Engineer: The target is protein adenylyltransferase: MKTLHEILKILEIHKQELKERFGVLKIGVFGSIARGEETGKSDIDIYVEIDLEKMSFSKYLELIDYLENLLGRKVDLLTRDSVETIRIPYIKEEIKGSIVYV

The starting nanobody, numbered sequentially, is: EVQLVESGGRLVRTGGSLRLSCAASGFTSSIYYLGWFRQAPGKEREVVAAINTRLGSTWHADSVKGRFTISRDNAKNTVYLQMNSLKPEDTAVYYCAALAADVGGGKLKTYWGQGTQVTVSS

Folding the sequences together gives this model.
């Protein structure tokens, strides 16, 4: 099981490839792991800001596979656009405020 | 409730044509991509074609380029795959798929249809 610190370190090491291959401009961790509440069974909640000119359906699936292989656990992605679909404002703001960036 | 309902898979002869349809419903947030994947026996599922729903741009795998065409009917919220010049190697289960934000949480999820069998005979 990887801690928040270990996850952030792995993501930092691979930050250039994330940018060049997938267009990832910013990346962070949120959710139970960022809150210190993780149980070892939870998916890793990852926030990304992506250059949309580089993203495609196949690139999205490759990005998930890449992150899951790096981190050894299932990954859920939240993007800047998808965070704006959250209808309850205080939940949206809590998520935005909880992101620990690399 | 999110639903992707596929139709149109059947047995066709080499060189024939077939059109697959997928009706998308129940999405309360933006769909980012709609697409078609296929899985042949003993192989991993692979992307065949996709539409970026915000830009309207399309993408096709090299193995089907010039033979298959993905298209969308926004009024019916339906995506199609026109398959021409079919070959035995196109035999697979074809899945409709959508990339969209999850209801309530905003996380990106891939949603899958049930699959429709396409069999191309000699």
């Amino acid at each position: 099981m990887k801690t928040l610190h270990e996850i952030l370190k792995i993501l930092e090491i691979h930050k250039q490839e994330l940018k060049e291959r997938f267009g990832v401009l910013k990346i962070g961790v949120f959710g139970s792991i960022a809150r210190g509440e993780e149980t070892g069974k939870s998916d890793i909640d990852i926030y990304v800001e992506i250059d949309l000119e580089k993203m495609s359906f196949s690139k999205y699936l490759e990005l998930i596979d890449y992150l899951e292989n790096l981190l050894g656990r299932k990954v859920d992605l939240l993007t800047r656009d998808s965070v704006e679909t959250i209808r309850i404002p205080y939940i949206k703001e809590e998520i935005k405020g909880s992101i620990v960036y690399v | 409730e999110v639903q992707l309902v596929e139709s149109g898979g059947r047995l066709v002869r080499t060189g024939g044509s077939l059109r697959l349809s997928c009706a998308a419903s129940g999405f309360t947030s933006s769909i980012y991509y709609l697409g078609w994947f296929r899985q042949a026996p003993g192989k991993e599922r692979e992307v065949v074609a996709a539409i970026n729903t915000r830009l309207g741009s399309t993408w096709h795998a090299d193995s089907v380029k010039g033979r298959f065409t993905i298209s969308r009917d926004n009024a019916k919220n339906t995506v199609y795959l026109q398959m021409n010049s079919l070959k035995p190697e196109d035999t697979a289960v074809y899945y409709c798929a959508a990339l969209a934000a999850d209801v309530g949480g905003g996380k990106l999820k891939t949603y899958w249809g049930q699959g429709t069998q396409v069999t191309v005979s000699s």

Analyst: Every structure and outcome here reflects a computed view of the interface, not a lab measurement.

Engineer: The first mutant combines Y33R and T110S. Binder Tyr33 hydrogen-bonds to the target's Met55 backbone and rests against Ser56 and Phe57, and binder Thr110 also touches that phenylalanine. Mutant and start bind about equally: true or false?

Analyst: False; predicted binding is worse, so the start remains the reference, our best design so far. No reliable pose emerges. Either swap could disturb the packing around target Phe57.

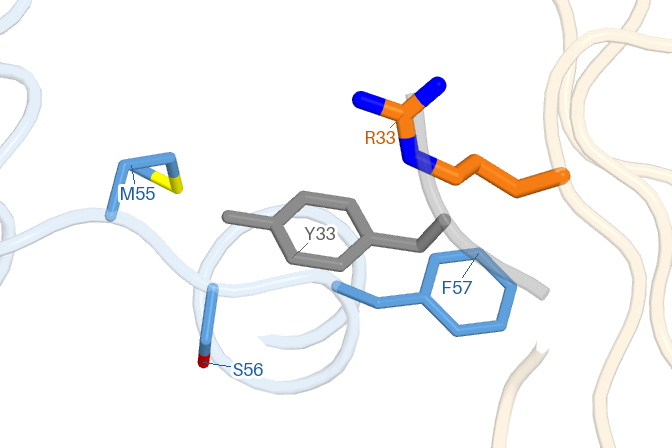
Y33R beside target Met55, Ser56 and Phe57, with the old side chain gray, the new one orange and target residues blue. These views use one predicted model apiece and draw its polar contacts as dashes; the discussion ignores those that don't recur across predictions.

Engineer: Now Y33R comes with S29M, where binder Ser29 has no steady target contact. Does that leave affinity intact?

Analyst: No, predicted affinity drops sharply, and the binder's placement is uncertain. Both mutants lose binder Tyr33, which suggests it matters, though neither isolates it.

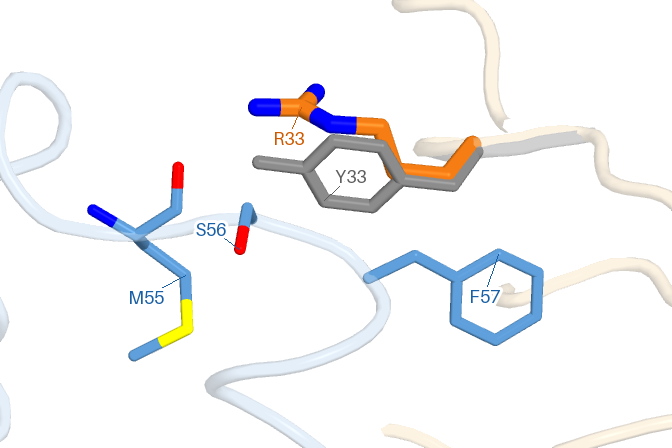
Y33R, overlaid on the reference pose, near target Met55, Ser56 and Phe57.

Engineer: Binder Ala98 grazes target Phe57, while binder Thr110 sits against it. What do A98V and T110E together do to recognition?

Analyst: Predicted recognition suffers badly, with no dependable pose. Burying a carboxylate beside an aromatic ring could be costly, but valine's extra bulk may contribute too.

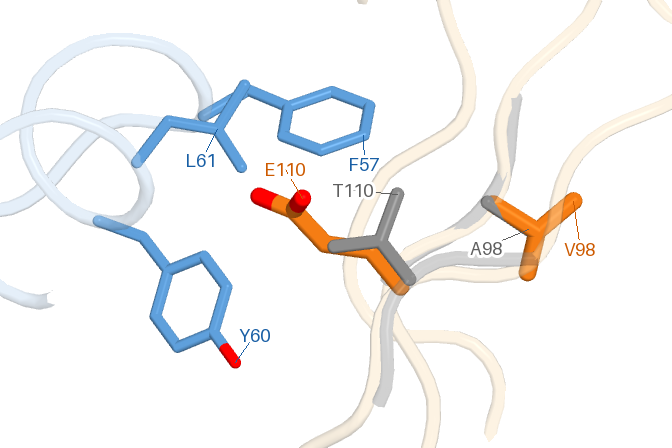
T110E and A98V, overlaid on the reference pose, near target Phe57, Tyr60 and Leu61.

Engineer: Binder Lys107 forms salt bridges with target Asp45 and Asp76, and lies against target Phe30 and Asp76. How does K107T look for binding?

Analyst: Poor; modelled binding deteriorates greatly. The new contacts are unresolved, but a short, neutral threonine cannot make either salt bridge, which probably explains the loss.

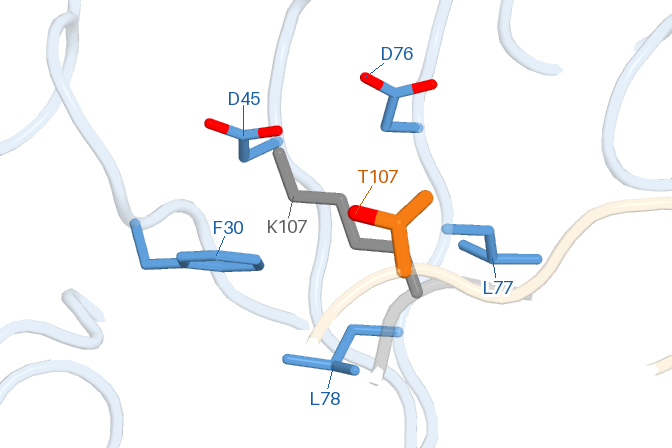
K107T among target Phe30, Asp45 and Asp76.

Engineer: How would you describe the impact of K107L, which replaces the same bridging lysine with leucine?

Analyst: Strongly negative, the prediction says, again without a trustworthy pose. Leucine offers hydrocarbon for packing, but that apparently cannot replace a positive charge beside two aspartates.

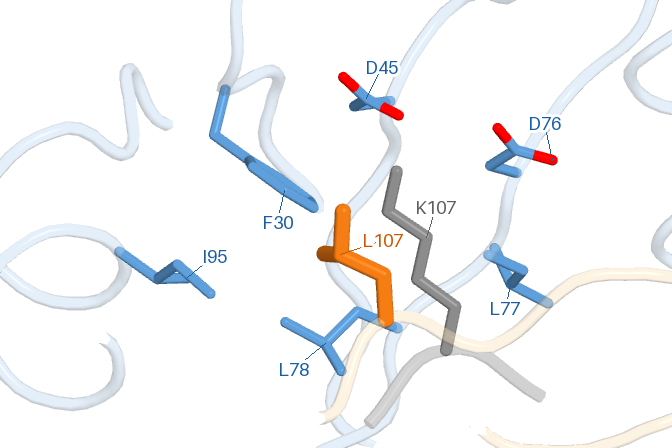
K107L with target Phe30, Asp45, Asp76 and Leu78.

Engineer: Take A98I with G106Q. Binder Ala98 brushes target Phe57, and the backbone of binder Gly106 hydrogen-bonds to target Ser82. This mutant binds about as well as the reference: true or false?

Analyst: False; it is predicted to bind worse, and its pose is unsettled. Both swaps enlarge very small residues, so crowding at either site is plausible.

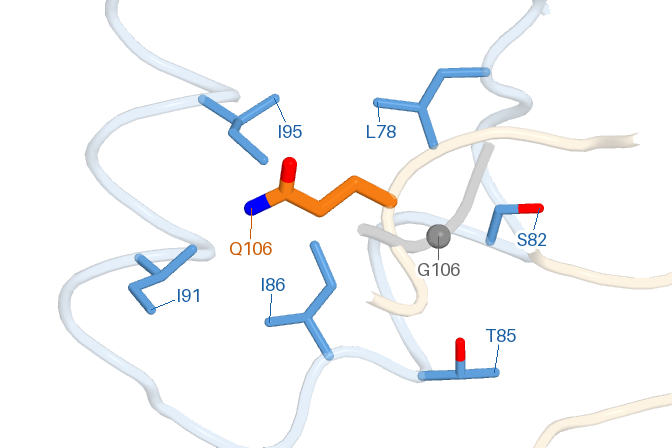
G106Q near target Leu78, Ser82, Thr85 and Ile86.

Engineer: Binder Ala97 nestles against target Phe57. Does A97R preserve affinity?

Analyst: No, computed affinity falls steeply. There is no firm pose to inspect, but a long, charged arginine probably cannot fit where a methyl group meets the ring.

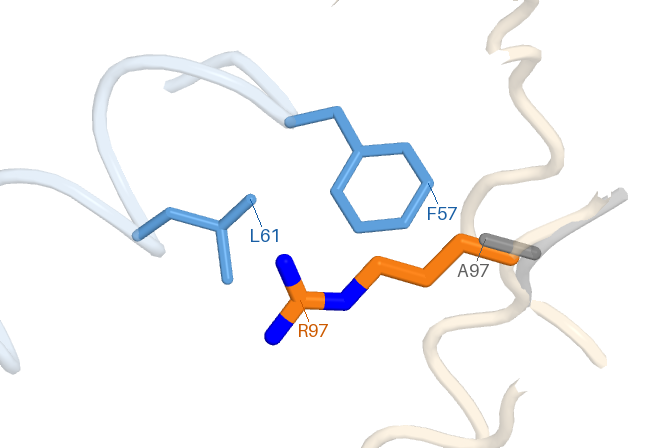
A97R, overlaid on the reference pose, beside target Phe57 and Leu61.

Engineer: Help me understand how K107N affects recognition. It puts an amide where the binder's lysine pairs with target Asp45 and Asp76.

Analyst: Recognition is expected to suffer severely, and no clear binding arrangement appears. Asparagine can donate hydrogen bonds, but polarity without lysine's reach and charge seems insufficient.

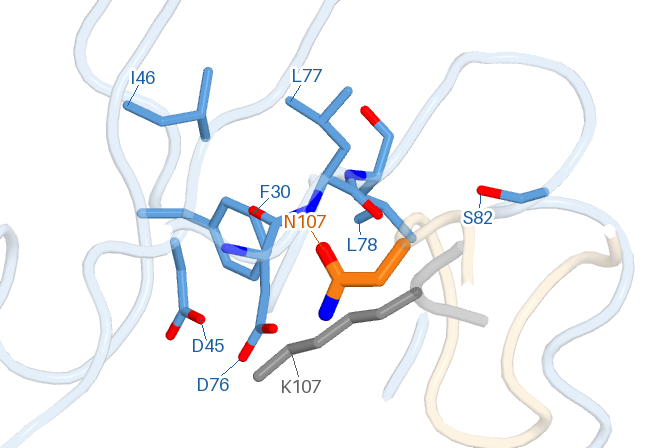
K107N, overlaid on the reference pose, among target Phe30, Asp45 and Asp76.

Engineer: Binder Tyr32 leans on target Asp81 and hydrogen-bonds to the backbone of target Ser82, while binder Gly104 just reaches target Ile86. How do Y32F and G104D look together?

Analyst: Promising: predicted binding improves, and this mutant becomes the reference. Binder Phe32 gives up the hydrogen bond but packs against target Asp81 and Ser82, so the ring may matter more than the hydroxyl. Binder Asp104 only skims target Ile91. These contacts don't explain the gain, and neither swap can take the credit alone.

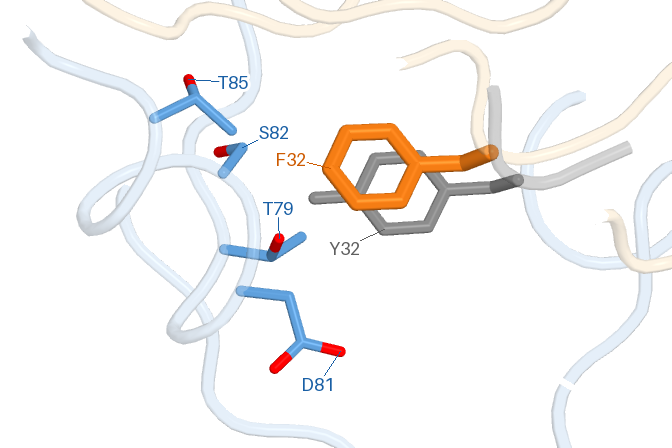
Y32F beside target Thr79, Asp81, Ser82 and Thr85.

Engineer: On that reference, what is the impact of G106P, at the binder glycine whose backbone bonds to target Ser82?

Analyst: Most likely very negative for predicted binding, with no convincing pose. Proline lacks an amide hydrogen and restricts backbone angles, so it may break that bond or distort the binder's CDR3 loop.

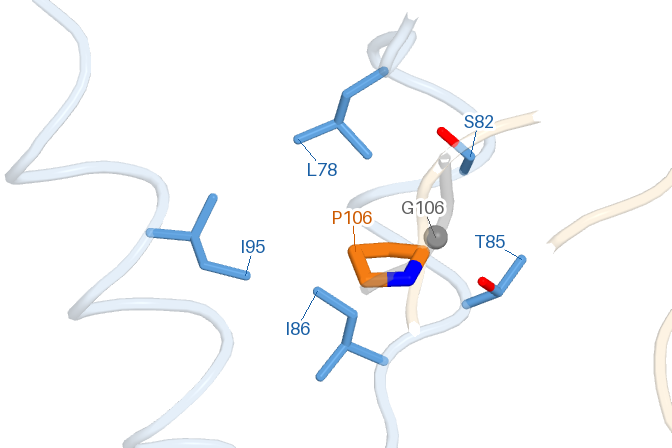
G106P near target Leu78, Ser82, Thr85 and Ile86.

Engineer: A98P changes the binder alanine at the edge of target Phe57. Binding stays about equal: true or false?

Analyst: False; modelled binding is far worse, and the contacts cannot be assigned. Since alanine touches so little, I suspect proline disrupts the backbone at the base of CDR3, between binder Ala97 and Leu99, which both meet that ring.

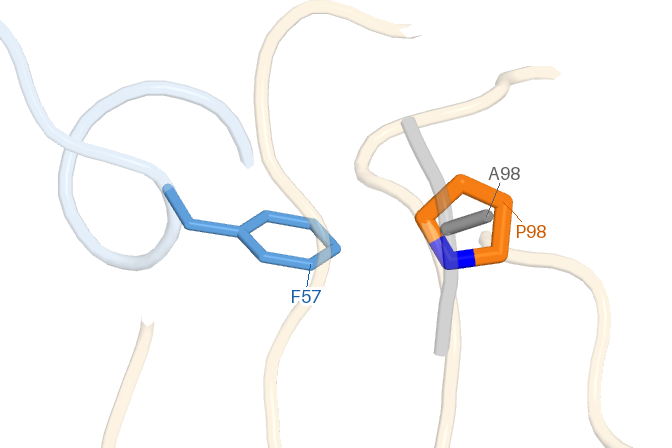
A98P, overlaid on the reference pose, beside target Phe57.

Engineer: K107Y puts an aromatic ring in place of the binder lysine that contacts target Phe30, Asp45 and Asp76. Is affinity intact?

Analyst: No, predicted affinity drops. The tyrosine lies against target Phe30, Asp45, Asp76 and Leu78, and hydrogen-bonds to Asp45. Its reach and hydroxyl may offer partial compensation, but like threonine, leucine and asparagine, it supplies no positive charge.

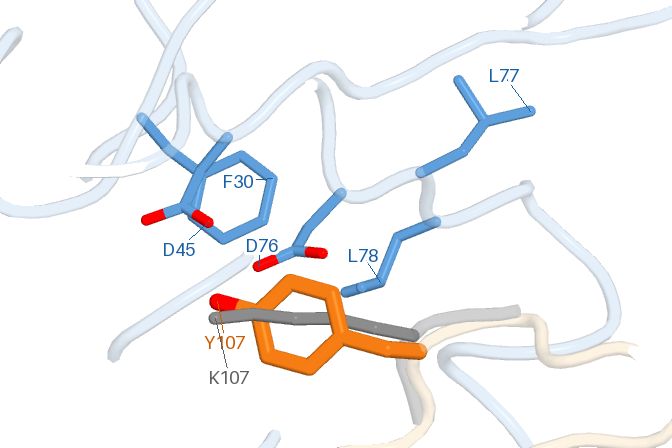
K107Y among target Phe30, Asp45, Asp76 and Leu78.

Engineer: Binder Gly35, in CDR1, has only glancing contact with target Phe57. What does G35L mean for recognition?

Analyst: It suffers heavily in the prediction, which gives no reliable placement. Glycine's lack of a side chain may leave room for the target's ring, and leucine would fill that space.

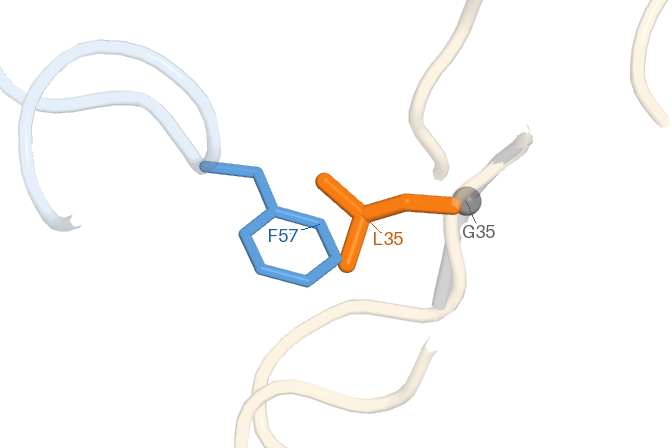
G35L, overlaid on the reference pose, beside target Phe57.

Engineer: Binder Leu108 contacts target Tyr60, Thr79 and Ser82, and shares a backbone hydrogen bond with target Leu77. How does L108Q look alongside G106N, at the glycine bonded to target Ser82?

Analyst: Poor; computed binding is much weaker, and the pose is undetermined. Glutamine makes a hydrophobic contact polar, while asparagine may crowd the loop. Their effects can't be separated here.

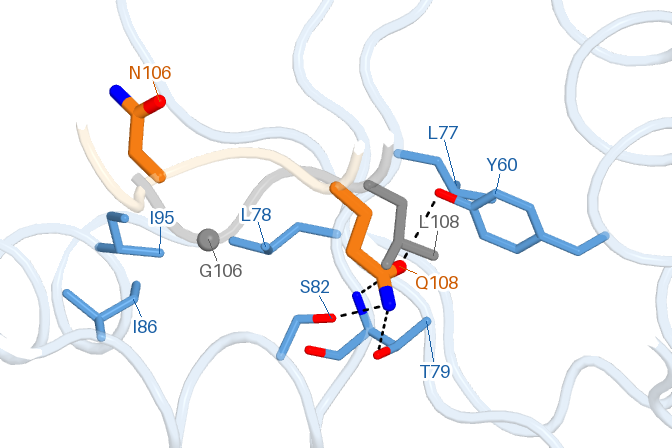
L108Q and G106N with target Tyr60, Leu77, Thr79 and Ser82.

Engineer: Binder Gly105 lightly touches target Leu78, Ile86 and Ile95. How would you describe the impact of G105T?

Analyst: Strongly positive for predicted binding, so it joins Y32F and G104D in the reference. Threonine still only brushes those residues, but its neighbours shift. Binder Val103 gains a backbone-to-backbone hydrogen bond with target Arg87, and binder Asp104 gains a salt bridge to that arginine. Binder Ala101 moves from target Thr85 to Ser82. Meanwhile, binder Lys107 loses its packing against target Phe30, as does binder Leu108 against target Thr79. The branched threonine probably steers a flexible loop toward a shape that engages the arginine.

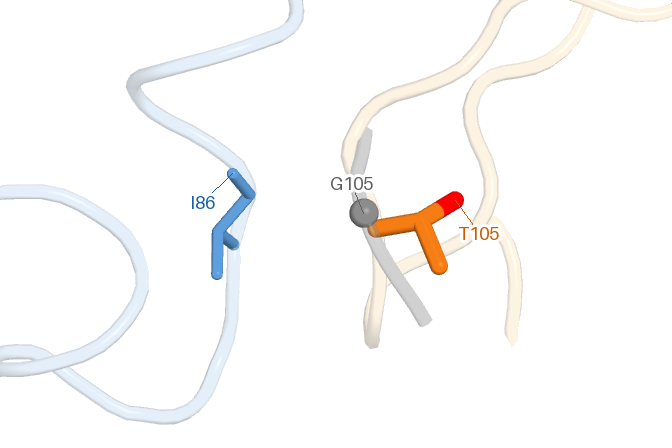
G105T beside target Ile86.

Engineer: G106A adds a methyl next door, where the binder's backbone bonds to target Ser82. It binds about as well as the new reference: true or false?

Analyst: False; it is expected to bind worse. Alanine keeps that bond and meets target Ile86, and binder Leu108 regains target Thr79. However, the hydrogen bond and salt bridge to target Arg87 disappear, and binder Phe32 loses contact with target Thr85. Even a methyl seems to reshape the loop, consistent with the other mutants that replace this glycine.

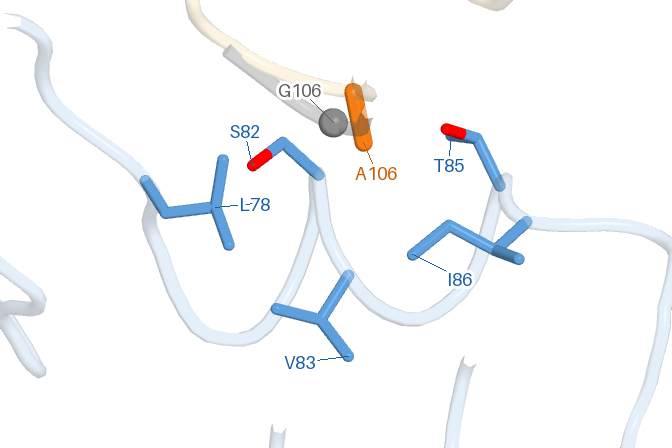
G106A near target Ser82, Thr85 and Ile86.

Engineer: Does A98S, at the binder alanine that grazes target Phe57, leave affinity intact?

Analyst: Yes, predicted affinity is about the same, and the reference keeps alanine. Serine makes the same marginal contact, so a small residue that leaves the backbone undisturbed seems sufficient. Valine and isoleucine appear only alongside other swaps, which leaves the size limit uncertain.

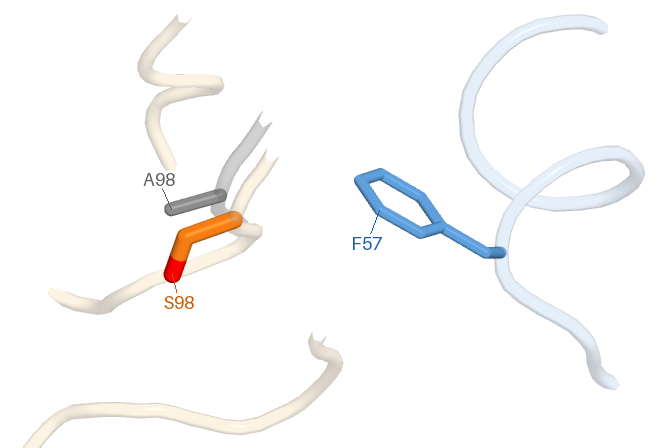
A98S beside target Phe57.

Engineer: Binder Tyr33 bonds to the backbone of target Met55 and lies against target Ser56 and Phe57. How does Y33I affect recognition?

Analyst: Modelled recognition suffers. Isoleucine packs against those same residues but cannot make the hydrogen bond. Elsewhere, binder Leu55 picks up target Glu53, while binder Val47 loses target Ser58 and binder Arg54 loses its salt bridge to target Asp81. Tyrosine's ring and hydroxyl probably help seat this whole face, which also fits the Y33R mutants.

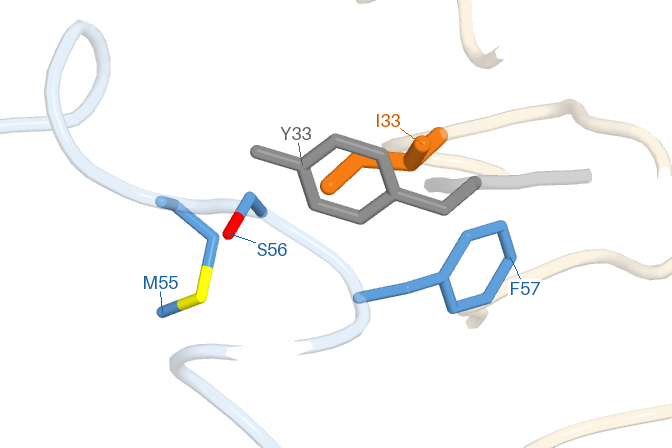
Y33I beside target Met55, Ser56 and Phe57.

Engineer: Binder Ala101 rests on target Ser82. How does A101H look for binding?

Analyst: Poor; predicted binding deteriorates sharply. Histidine keeps that contact and adds packing and a hydrogen bond with target Thr85. Yet binder Phe32 loses target Thr85, and binder Leu108 loses target Ser82. The larger ring may win its own contacts by displacing more useful ones along this helix.

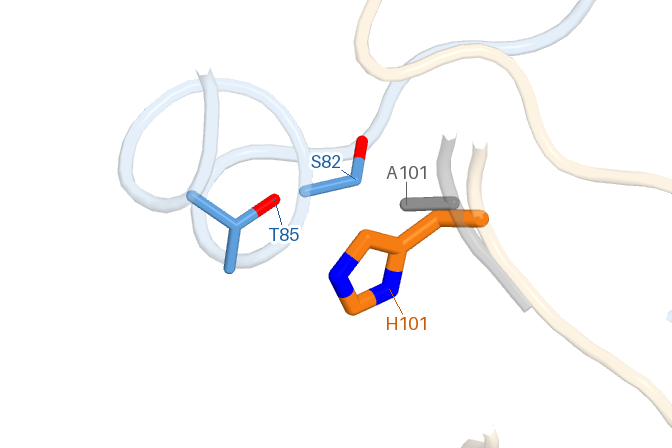
A101H beside target Ser82 and Thr85.

Engineer: Which design is best overall?

Analyst: The one carrying Y32F, G104D and G105T, which has a confidently modelled interface and is predicted to bind far better than the start: EVQLVESGGRLVRTGGSLRLSCAASGFTSSIFYLGWFRQAPGKEREVVAAINTRLGSTWHADSVKGRFTISRDNAKNTVYLQMNSLKPEDTAVYYCAALAADVDTGKLKTYWGQGTQVTVSS

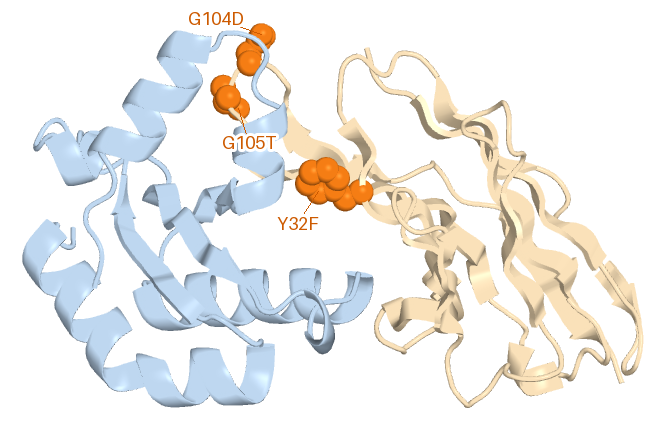
The whole final complex, with the target pale blue, the binder pale orange and the side chains that differ from the start as orange spheres.

Engineer: So what does this target want from a binder?

Analyst: The predictions favor a snug, uncharged pocket around target Phe57, lined by binder Tyr33, Phe37, Ala50, Ala97, Leu99 and Thr110, with the tyrosine also bonding to the target's backbone. Binder positions 35 and 97 do best kept small, and 98 accepts alanine or serine.

Along the binder's CDR3, they favor a long, positive Lys107 facing target Asp45 and Asp76. The best design also keeps hydrophobic Leu108 against target Tyr60, although no mutant isolates its role. Binder Thr105 followed by Gly106 appears to position binder Val103 and Asp104 against target Arg87, while a small residue at binder position 101 leaves room for the aromatic ring at 32.

They disfavor neutral replacements for binder Lys107, bulk at 35, 97 or 101, proline at 98 and even a small side chain at 106. Above all, they discourage adding a local contact at the expense of those its neighbours already make.